# A nanobody against the amaranth trypsin/subtilisin inhibitor

The surface covered by this nanobody consisted of one face of a helix, the strand beside it and some neighboring loops, with exposed tyrosines and small hydrophobic side chains set among charged residues. It belonged to the trypsin/subtilisin inhibitor of Amaranthus caudatus. Nothing here was measured; every structure and outcome was computed.

The target sequence: ARECPGKQEWPELVGEYGYKAAAIIERENPNVRSIVKHERSGFTKDFRCDRVWVVVDSTGVVVRTPRVT

The starting nanobody: QVQLVESGGGLVQPGGSLRLSCAASGFTISSYDMTWVRQAPGKGPEWIAVIFDNGRIFRTDSTKGRFTISRDNAKNTLYLQMTSLKPEDTALYYCAKYGNARKRDFYRGPGTQVTVSS

Predicted complex (target, then binder):
């Protein structure tokens, strides 16, 4: 099984502004860095224990559950 | 009534520094979360940094600590201090004021162009 430290997903942050979500994510899991990007951006497909994509719409609102990936 | 006007952009050589300003009118900047966002040609917007209404700051890892957000409440002005500029920092930089996320209440300025090249 995959074993990354700390909280792995934040479904409660969908509908929040991405900048707030990113700050909450890094507070709740200090092992990750959050990257806030528009849903139409390219995303790398590798897996990392230290990264969370915070995917937002054009108004900056989170539209997908942020996860460690 | 709400107005945000960015300034301080321009052409700079790699390794250089710039300070962007965002003059706000029609509201008090310390009452809202304020961000800097950049958008490079052909790319989606990227949120760089926020200063929350309580004064706390958060920056994304993408700038690797090179950019610092601040504000001057007496002048109602937001700043972005940029150092160690790289060609990949070339983008339109704008500030934004955020209200209720459920209403998608947000306002942005027209932006100021930063071009890092030589």
């Amino acid at each position: 099984a995959r074993e990354c430290p700390g909280k792995q997903e934040w479904p409660e942050l969908v509908g929040e502004y991405g900048y707030k979500a990113a700050a909450i994510i890094e507070r709740e899991n200090p092992n990750v860095r959050s990257i806030v990007k528009h849903e139409r951006s390219g995303f790398t497909k590798d897996f990392r224990c230290d990264r969370v994509w915070v995917v937002v719409d054009s108004t900056g609102v989170v539209v997908r559950t942020p996860r460690v990936t | 009534q709400v107005q945000l006007v960015e300034s301080g952009g321009g052409l700079v050589q790699p390794g250089g520094s710039l300070r962007l300003s965002c003059a706000a009118s029609g509201f008090t900047i310390s009452s809202y979360d304020m961000t800097w966002v950049r958008q490079a040609p052909g790319k989606g917007p990227e949120w760089i940094a926020v200063i929350f209404d309580n004064g706390r700051i958060f920056r994304t890892d993408s700038t690797k600590g090179r950019f610092t957000i601040s504000r001057d409440n007496a002048k109602n002005t937001l700043y972005l201090q940029m150092t160690s500029l790289k060609p990949e920092d070339t983008a339109l930089y704008y500030c934004a004021k955020y209200g209720n996320a459920r209403k998608r209440d947000f306002y942005r300025g027209p932006g100021t162009q930063v071009t890092v090249s030589s």

Numbering ran sequentially along each chain, with no antibody scheme. Each variant was compared with the parent sequence, meaning the best design up to that point.

## CDR2 and the target helix

The first variant changed binder Phe58 to Trp, and it was expected to be a stronger binder. Phenylalanine had rested against Ala22, Ala23 and Glu26 of the target helix. Tryptophan kept both alanines, reached Val36 on the target strand and hydrogen-bonded to Glu26. Its broader ring and NH donor plausibly explained the gain, and Trp58 entered the parent sequence.

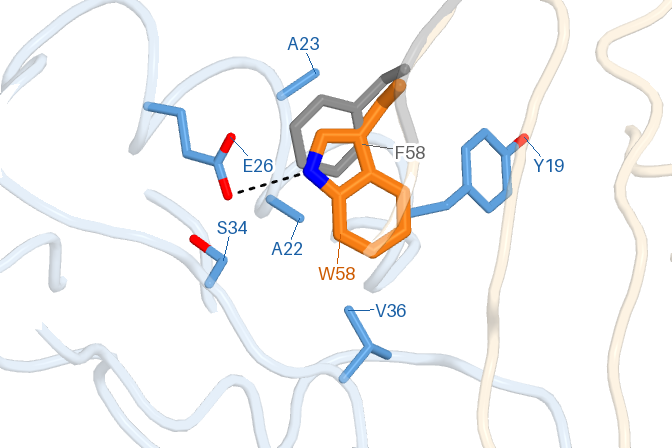
Binder Phe58 (old, gray) to Trp (new, orange), with target Tyr19, Ala22, Ala23, Glu26 and Val36 in blue. Here and below, any dashes link polar atoms that lie close in one sampled model; a bond that most other predictions lack is treated as absent in the text.

## The target tyrosines and the Asp57 loop

In CDR3, binder Tyr98 to Arg was computed to be highly unfavorable. The original ring had lain against target Tyr17 and Tyr19, whereas the arginine variant could not be placed reliably. A flexible, charged chain was probably a poor replacement among these aromatic rings.

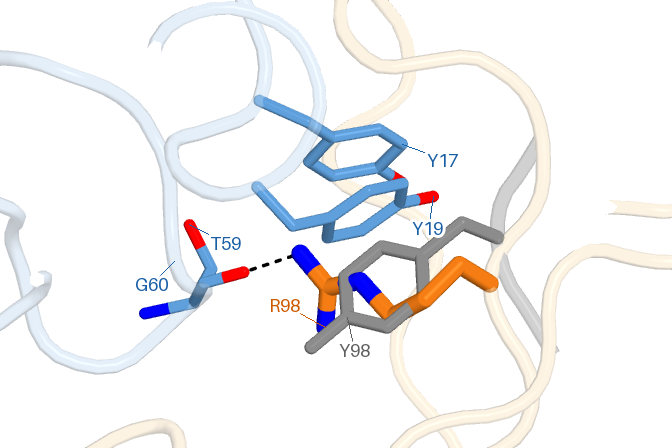
Binder Tyr98 to Arg, with target Tyr17, Tyr19, Thr59 and Gly60.

Binder Arg104 to His, also in CDR3, was strongly disfavored by the calculation. Arginine had formed a salt bridge with target Asp57, hydrogen-bonded to Thr59 and touched Val61. Histidine, shorter and mostly neutral, may have lacked the reach, though no dependable structure emerged to confirm this.

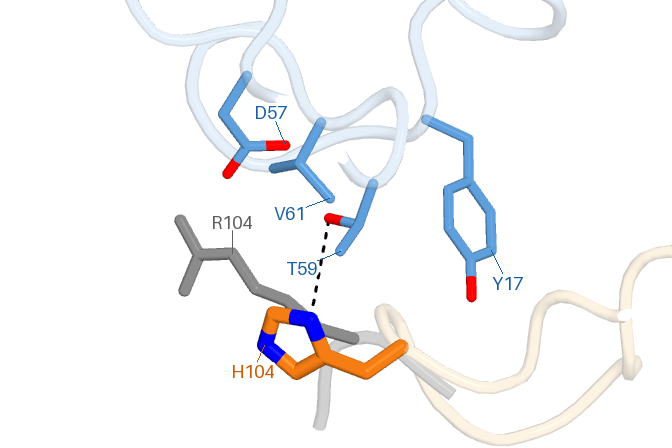
Binder Arg104 to His, with target Asp57, Thr59 and Val61.

For binder Asp33 to Tyr, in CDR1, the predicted effect was large and negative. Aspartate had offered a hydrogen bond to target Tyr19 and a salt bridge to Lys20. With tyrosine the arrangement of the complex became uncertain, and either the lost charge or the added bulk could have been responsible.

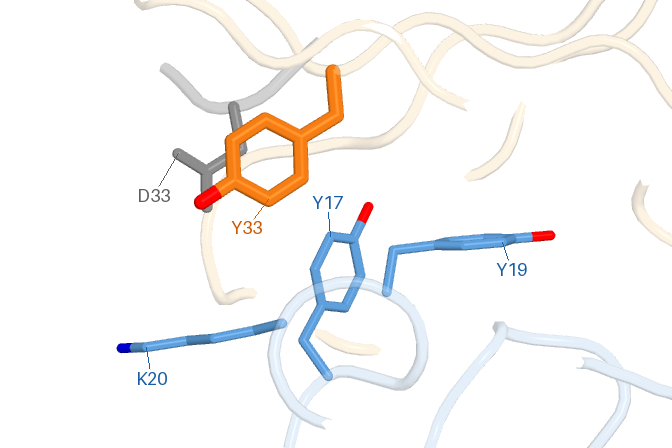
Binder Asp33 to Tyr, with target Tyr17, Tyr19 and Lys20.

The variant with binder Arg104 to Ile was expected to be a much weaker binder. It gave no trustworthy geometry, but a short, branched hydrocarbon could not have reproduced arginine's polar bonds to target Asp57 and Thr59.

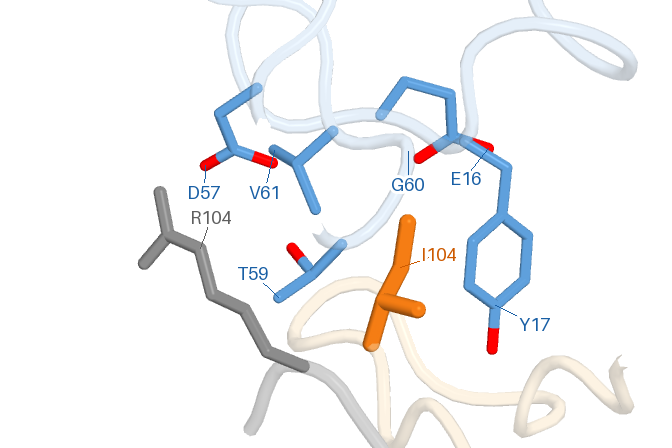
Binder Arg104 to Ile, with target Asp57, Thr59 and Val61.

## Around target Glu26

Binder Trp58 to Arg was computed to be roughly neutral. Arginine still covered target Ala22 and Ala23, made a salt bridge with Glu26 and hydrogen-bonded to the Ser34 backbone. However, it gave up Val36 and approached the target's positive Arg33, while binder Asp33 lost its salt bridge. Gains and losses apparently cancelled, and tryptophan stayed.

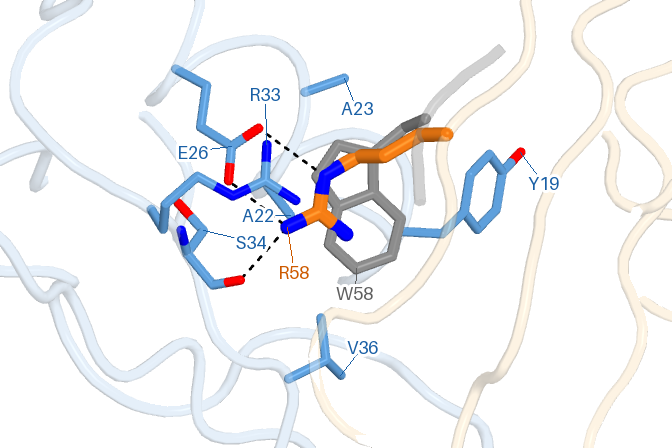
Binder Trp58 to Arg, with target Ala22, Ala23, Glu26, Arg33 and Ser34.

Binder Trp58 to Met was disfavored by the calculation. Methionine touched target Ala22, Ala23 and Glu26, as phenylalanine had, but lacked the hydrogen bond and the contact with Val36. This suggested that covering the alanines was only part of tryptophan's contribution.

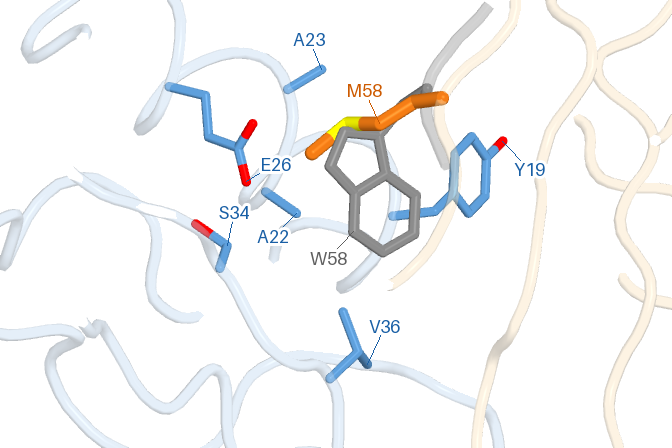
Binder Trp58 to Met, with target Ala22, Ala23, Glu26 and Val36.

Binder Trp58 to Glu had a strongly negative predicted effect. The nanobody found no reliable placement, plausibly because a carboxylate would repel target Glu26 where tryptophan had donated a hydrogen bond.

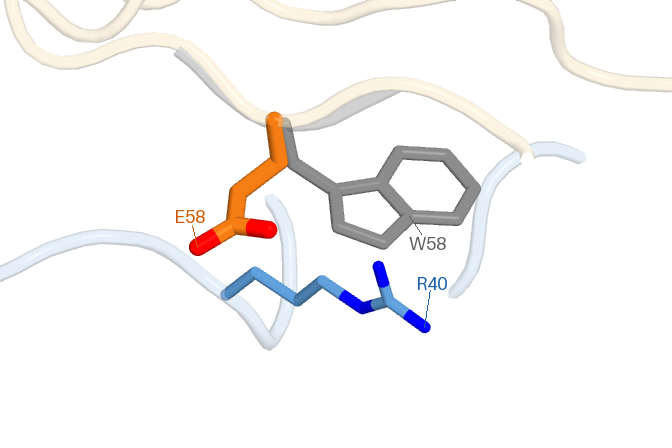
Binder Trp58 to Glu, with the old binder laid onto the new pose and target Arg40 drawn.

## The aromatic patch and the interface rim

Binder Tyr98 to Phe was computed to be unfavorable. The ring still met target Tyr17 and Tyr19, but other contacts shifted: binder Thr35 left target Tyr19 and binder Trp47 left target Val36, although binder Gly99 gained a backbone hydrogen bond to target Tyr17. The missing hydroxyl may have helped to seat the nanobody.

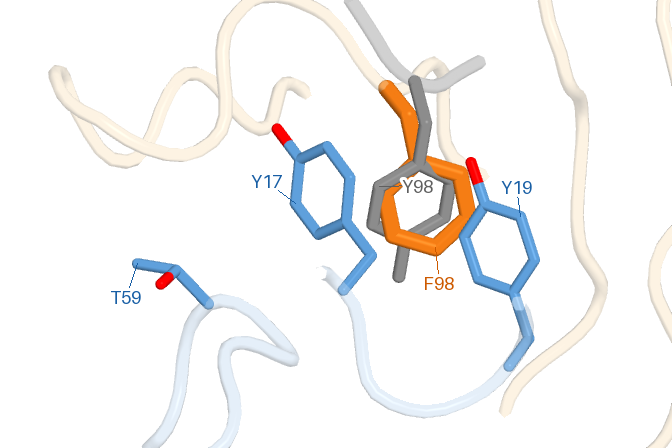
Binder Tyr98 to Phe, with target Tyr17, Tyr19 and Thr59.

In CDR2, binder Arg56 to Trp left the prediction essentially unchanged. Arginine had sat near the like charge of target Arg27, and tryptophan lay against that residue instead. The apparent repulsion had perhaps cost little, and the substitution was not kept.

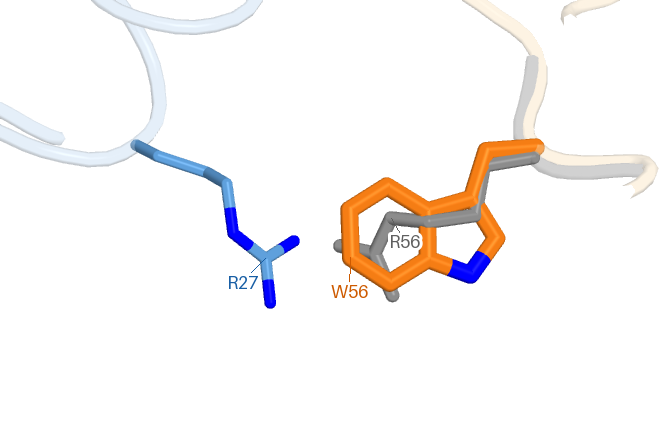
Binder Arg56 to Trp, with target Arg27.

With binder Arg104 to Tyr, the nanobody was expected to bind about as well as the parent sequence. Tyrosine retained target Val61 but lost the bonds to Asp57 and Thr59, while the binder framework gained contacts, including a backbone hydrogen bond from Pro45 to target His38. The salt bridge therefore seemed dispensable. Length and a polar tip may have set arginine and tyrosine apart from histidine and isoleucine. Arg104 remained.

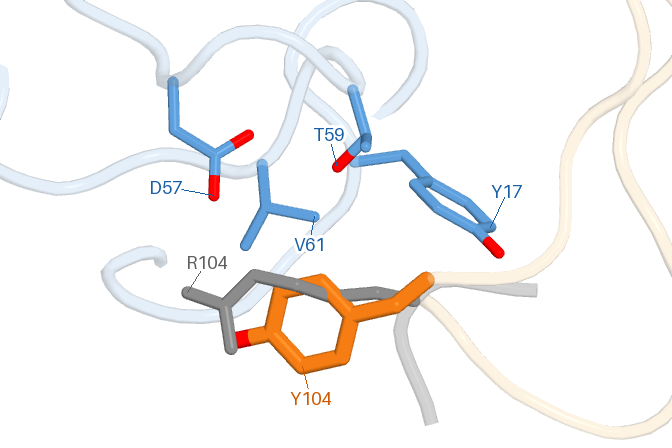
Binder Arg104 to Tyr, with target Asp57, Thr59 and Val61.

The predicted effect of binder Tyr98 to Met was negative. Methionine preserved the contacts with target Tyr17 and Tyr19, yet binder Phe52 and Trp58 drew away from target Ala23, and binder Trp47 from target Val36. As with phenylalanine, the cost seemed to lie in how the rest of the interface settled.

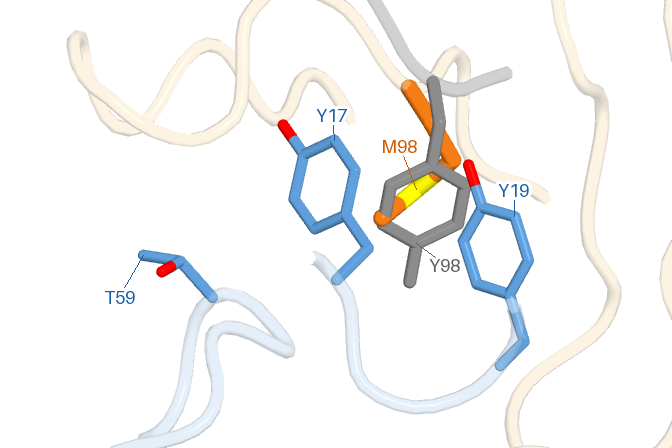
Binder Tyr98 to Met, with target Tyr17, Tyr19 and Thr59.

## CDR3 beside target Thr59 and Tyr17

Binder Phe106 to Tyr was favored by the calculation. Both rings leaned on target Thr59, and the new hydroxyl had no evident target partner. Elsewhere, binder Tyr98 gained a hydrogen bond to the backbone of target Thr59, binder Pro45 paired with the backbone of target His38, and binder Trp58 reached target Ser34. These additions may have outweighed losses such as the hydrogen bond from binder Arg104 to target Thr59. Tyr106 was carried forward.

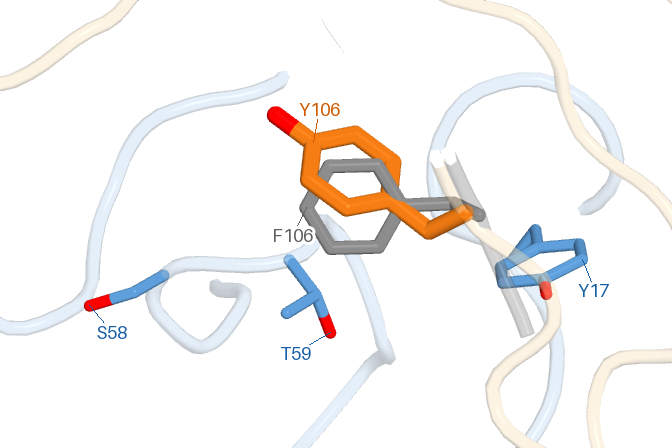
Binder Phe106 to Tyr, with target Tyr17, Ser58 and Thr59.

Binder Ala101 to Tyr was computed to be favorable and joined the parent sequence. Alanine had sat against target Tyr17, which the larger ring only grazed, and binder Asn100 and Asp105 lost their backbone hydrogen bonds to that residue. The contacts did not explain this gain.

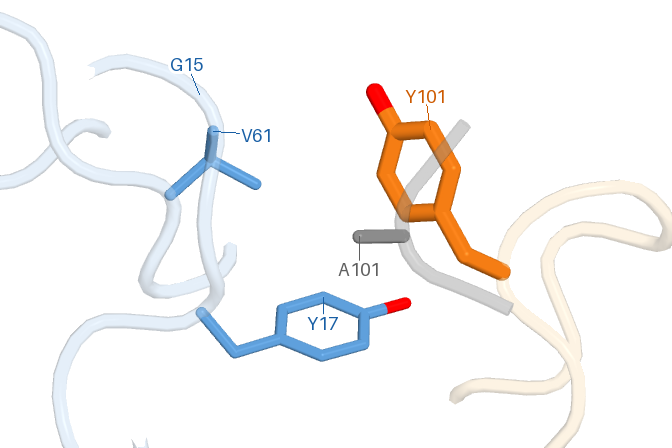
Binder Ala101 to Tyr, with target Gly15, Tyr17 and Val61.

## The helix face and target Tyr19

Binder Trp58 to Leu was heavily disfavored by the calculation. Tryptophan had spanned the target from Ala22 and Ala23 to Ser34 and Val36 while bonding to Glu26. Leucine yielded no credible complex, presumably because it offered neither that span nor a side-chain donor.

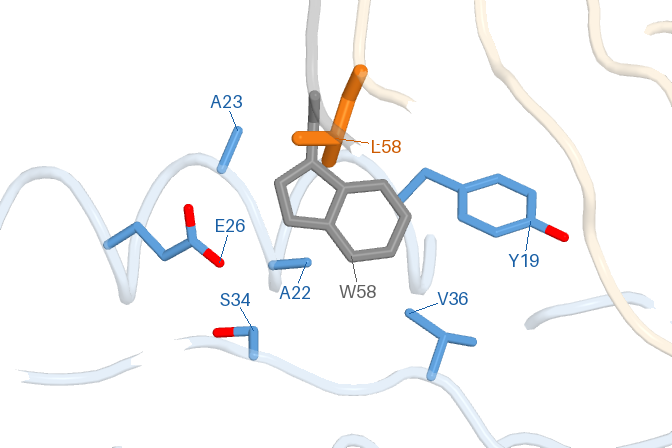
Binder Trp58 to Leu, with target Ala22, Ala23, Glu26, Ser34 and Val36.

Changing binder Val50 to Phe, in CDR2, was expected to give a far weaker binder. Valine had fitted against target Tyr19, and with phenylalanine the binding mode was unresolved. There was probably too little room for another ring.

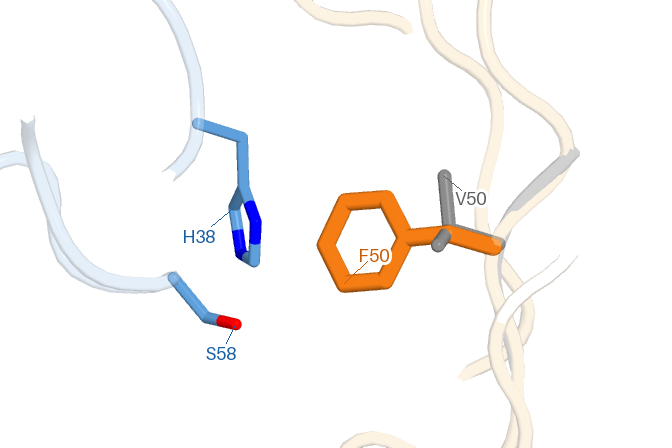
Binder Val50 to Phe, with the old binder laid onto the new pose and target His38 and Ser58 drawn.

Binder Tyr98 to Arg, now in a parent sequence carrying Tyr101 and Tyr106, again had a large negative predicted effect. This time the complex could be modelled: arginine kept target Tyr17 but lost Tyr19 and the hydrogen bond to the Thr59 backbone. New contacts from binder Lys103 to target Gly15 apparently did not compensate, and Tyr98 stayed.

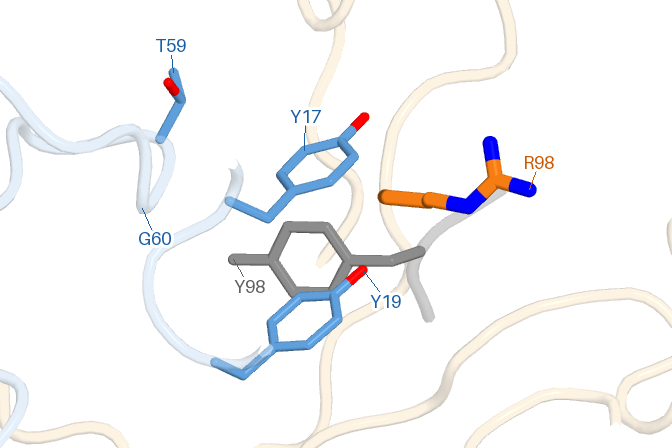
Binder Tyr98 to Arg, with target Tyr17, Tyr19, Thr59 and Gly60.

## The whole interface

The best design combined Phe58 to Trp, Ala101 to Tyr and Phe106 to Tyr. It was expected to be a much stronger binder than the starting nanobody, although its modelled interface was only moderately certain.

Its sequence: QVQLVESGGGLVQPGGSLRLSCAASGFTISSYDMTWVRQAPGKGPEWIAVIFDNGRIWRTDSTKGRFTISRDNAKNTLYLQMTSLKPEDTALYYCAKYGNYRKRDYYRGPGTQVTVSS

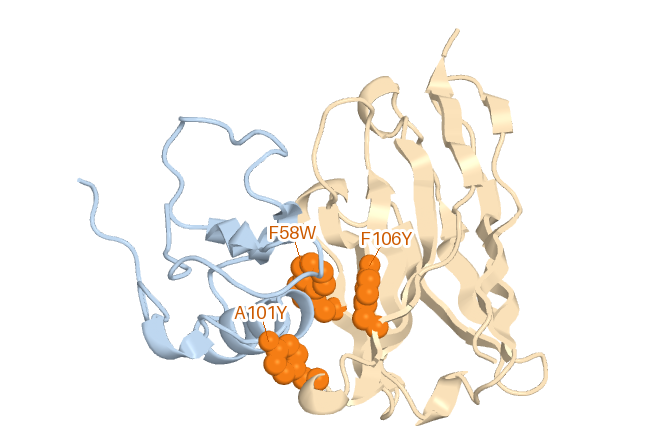
The final complex, with the target pale blue, the binder pale orange and the side chains that differ from the start as orange spheres.

The predictions favored a binder that surrounded target Tyr19 and bridged the helix and strand. Binder position 98 did best with tyrosine, whose ring met target Tyr17 and Tyr19 and whose hydroxyl could reach the Thr59 backbone. Position 58 preferred a large side chain able to cover the helix alanines and donate a hydrogen bond to target Glu26, either tryptophan or arginine. Binder Phe52 lay along the helix, and framework Pro45, Trp47 and Asp61 formed backbone hydrogen bonds with the target strand, though none of these was varied.

In the binder's CDR3, tyrosine was favored at 101 and 106, and arginine or tyrosine at 104. None of those positions made a clear contact in the final model, so their influence may have been indirect. The choices to avoid, by these predictions, were bulky rings in place of the compact Asp33 and Val50, histidine or isoleucine at 104, an acidic or purely hydrophobic side chain at 58, and any of the tested replacements for Tyr98, above all arginine.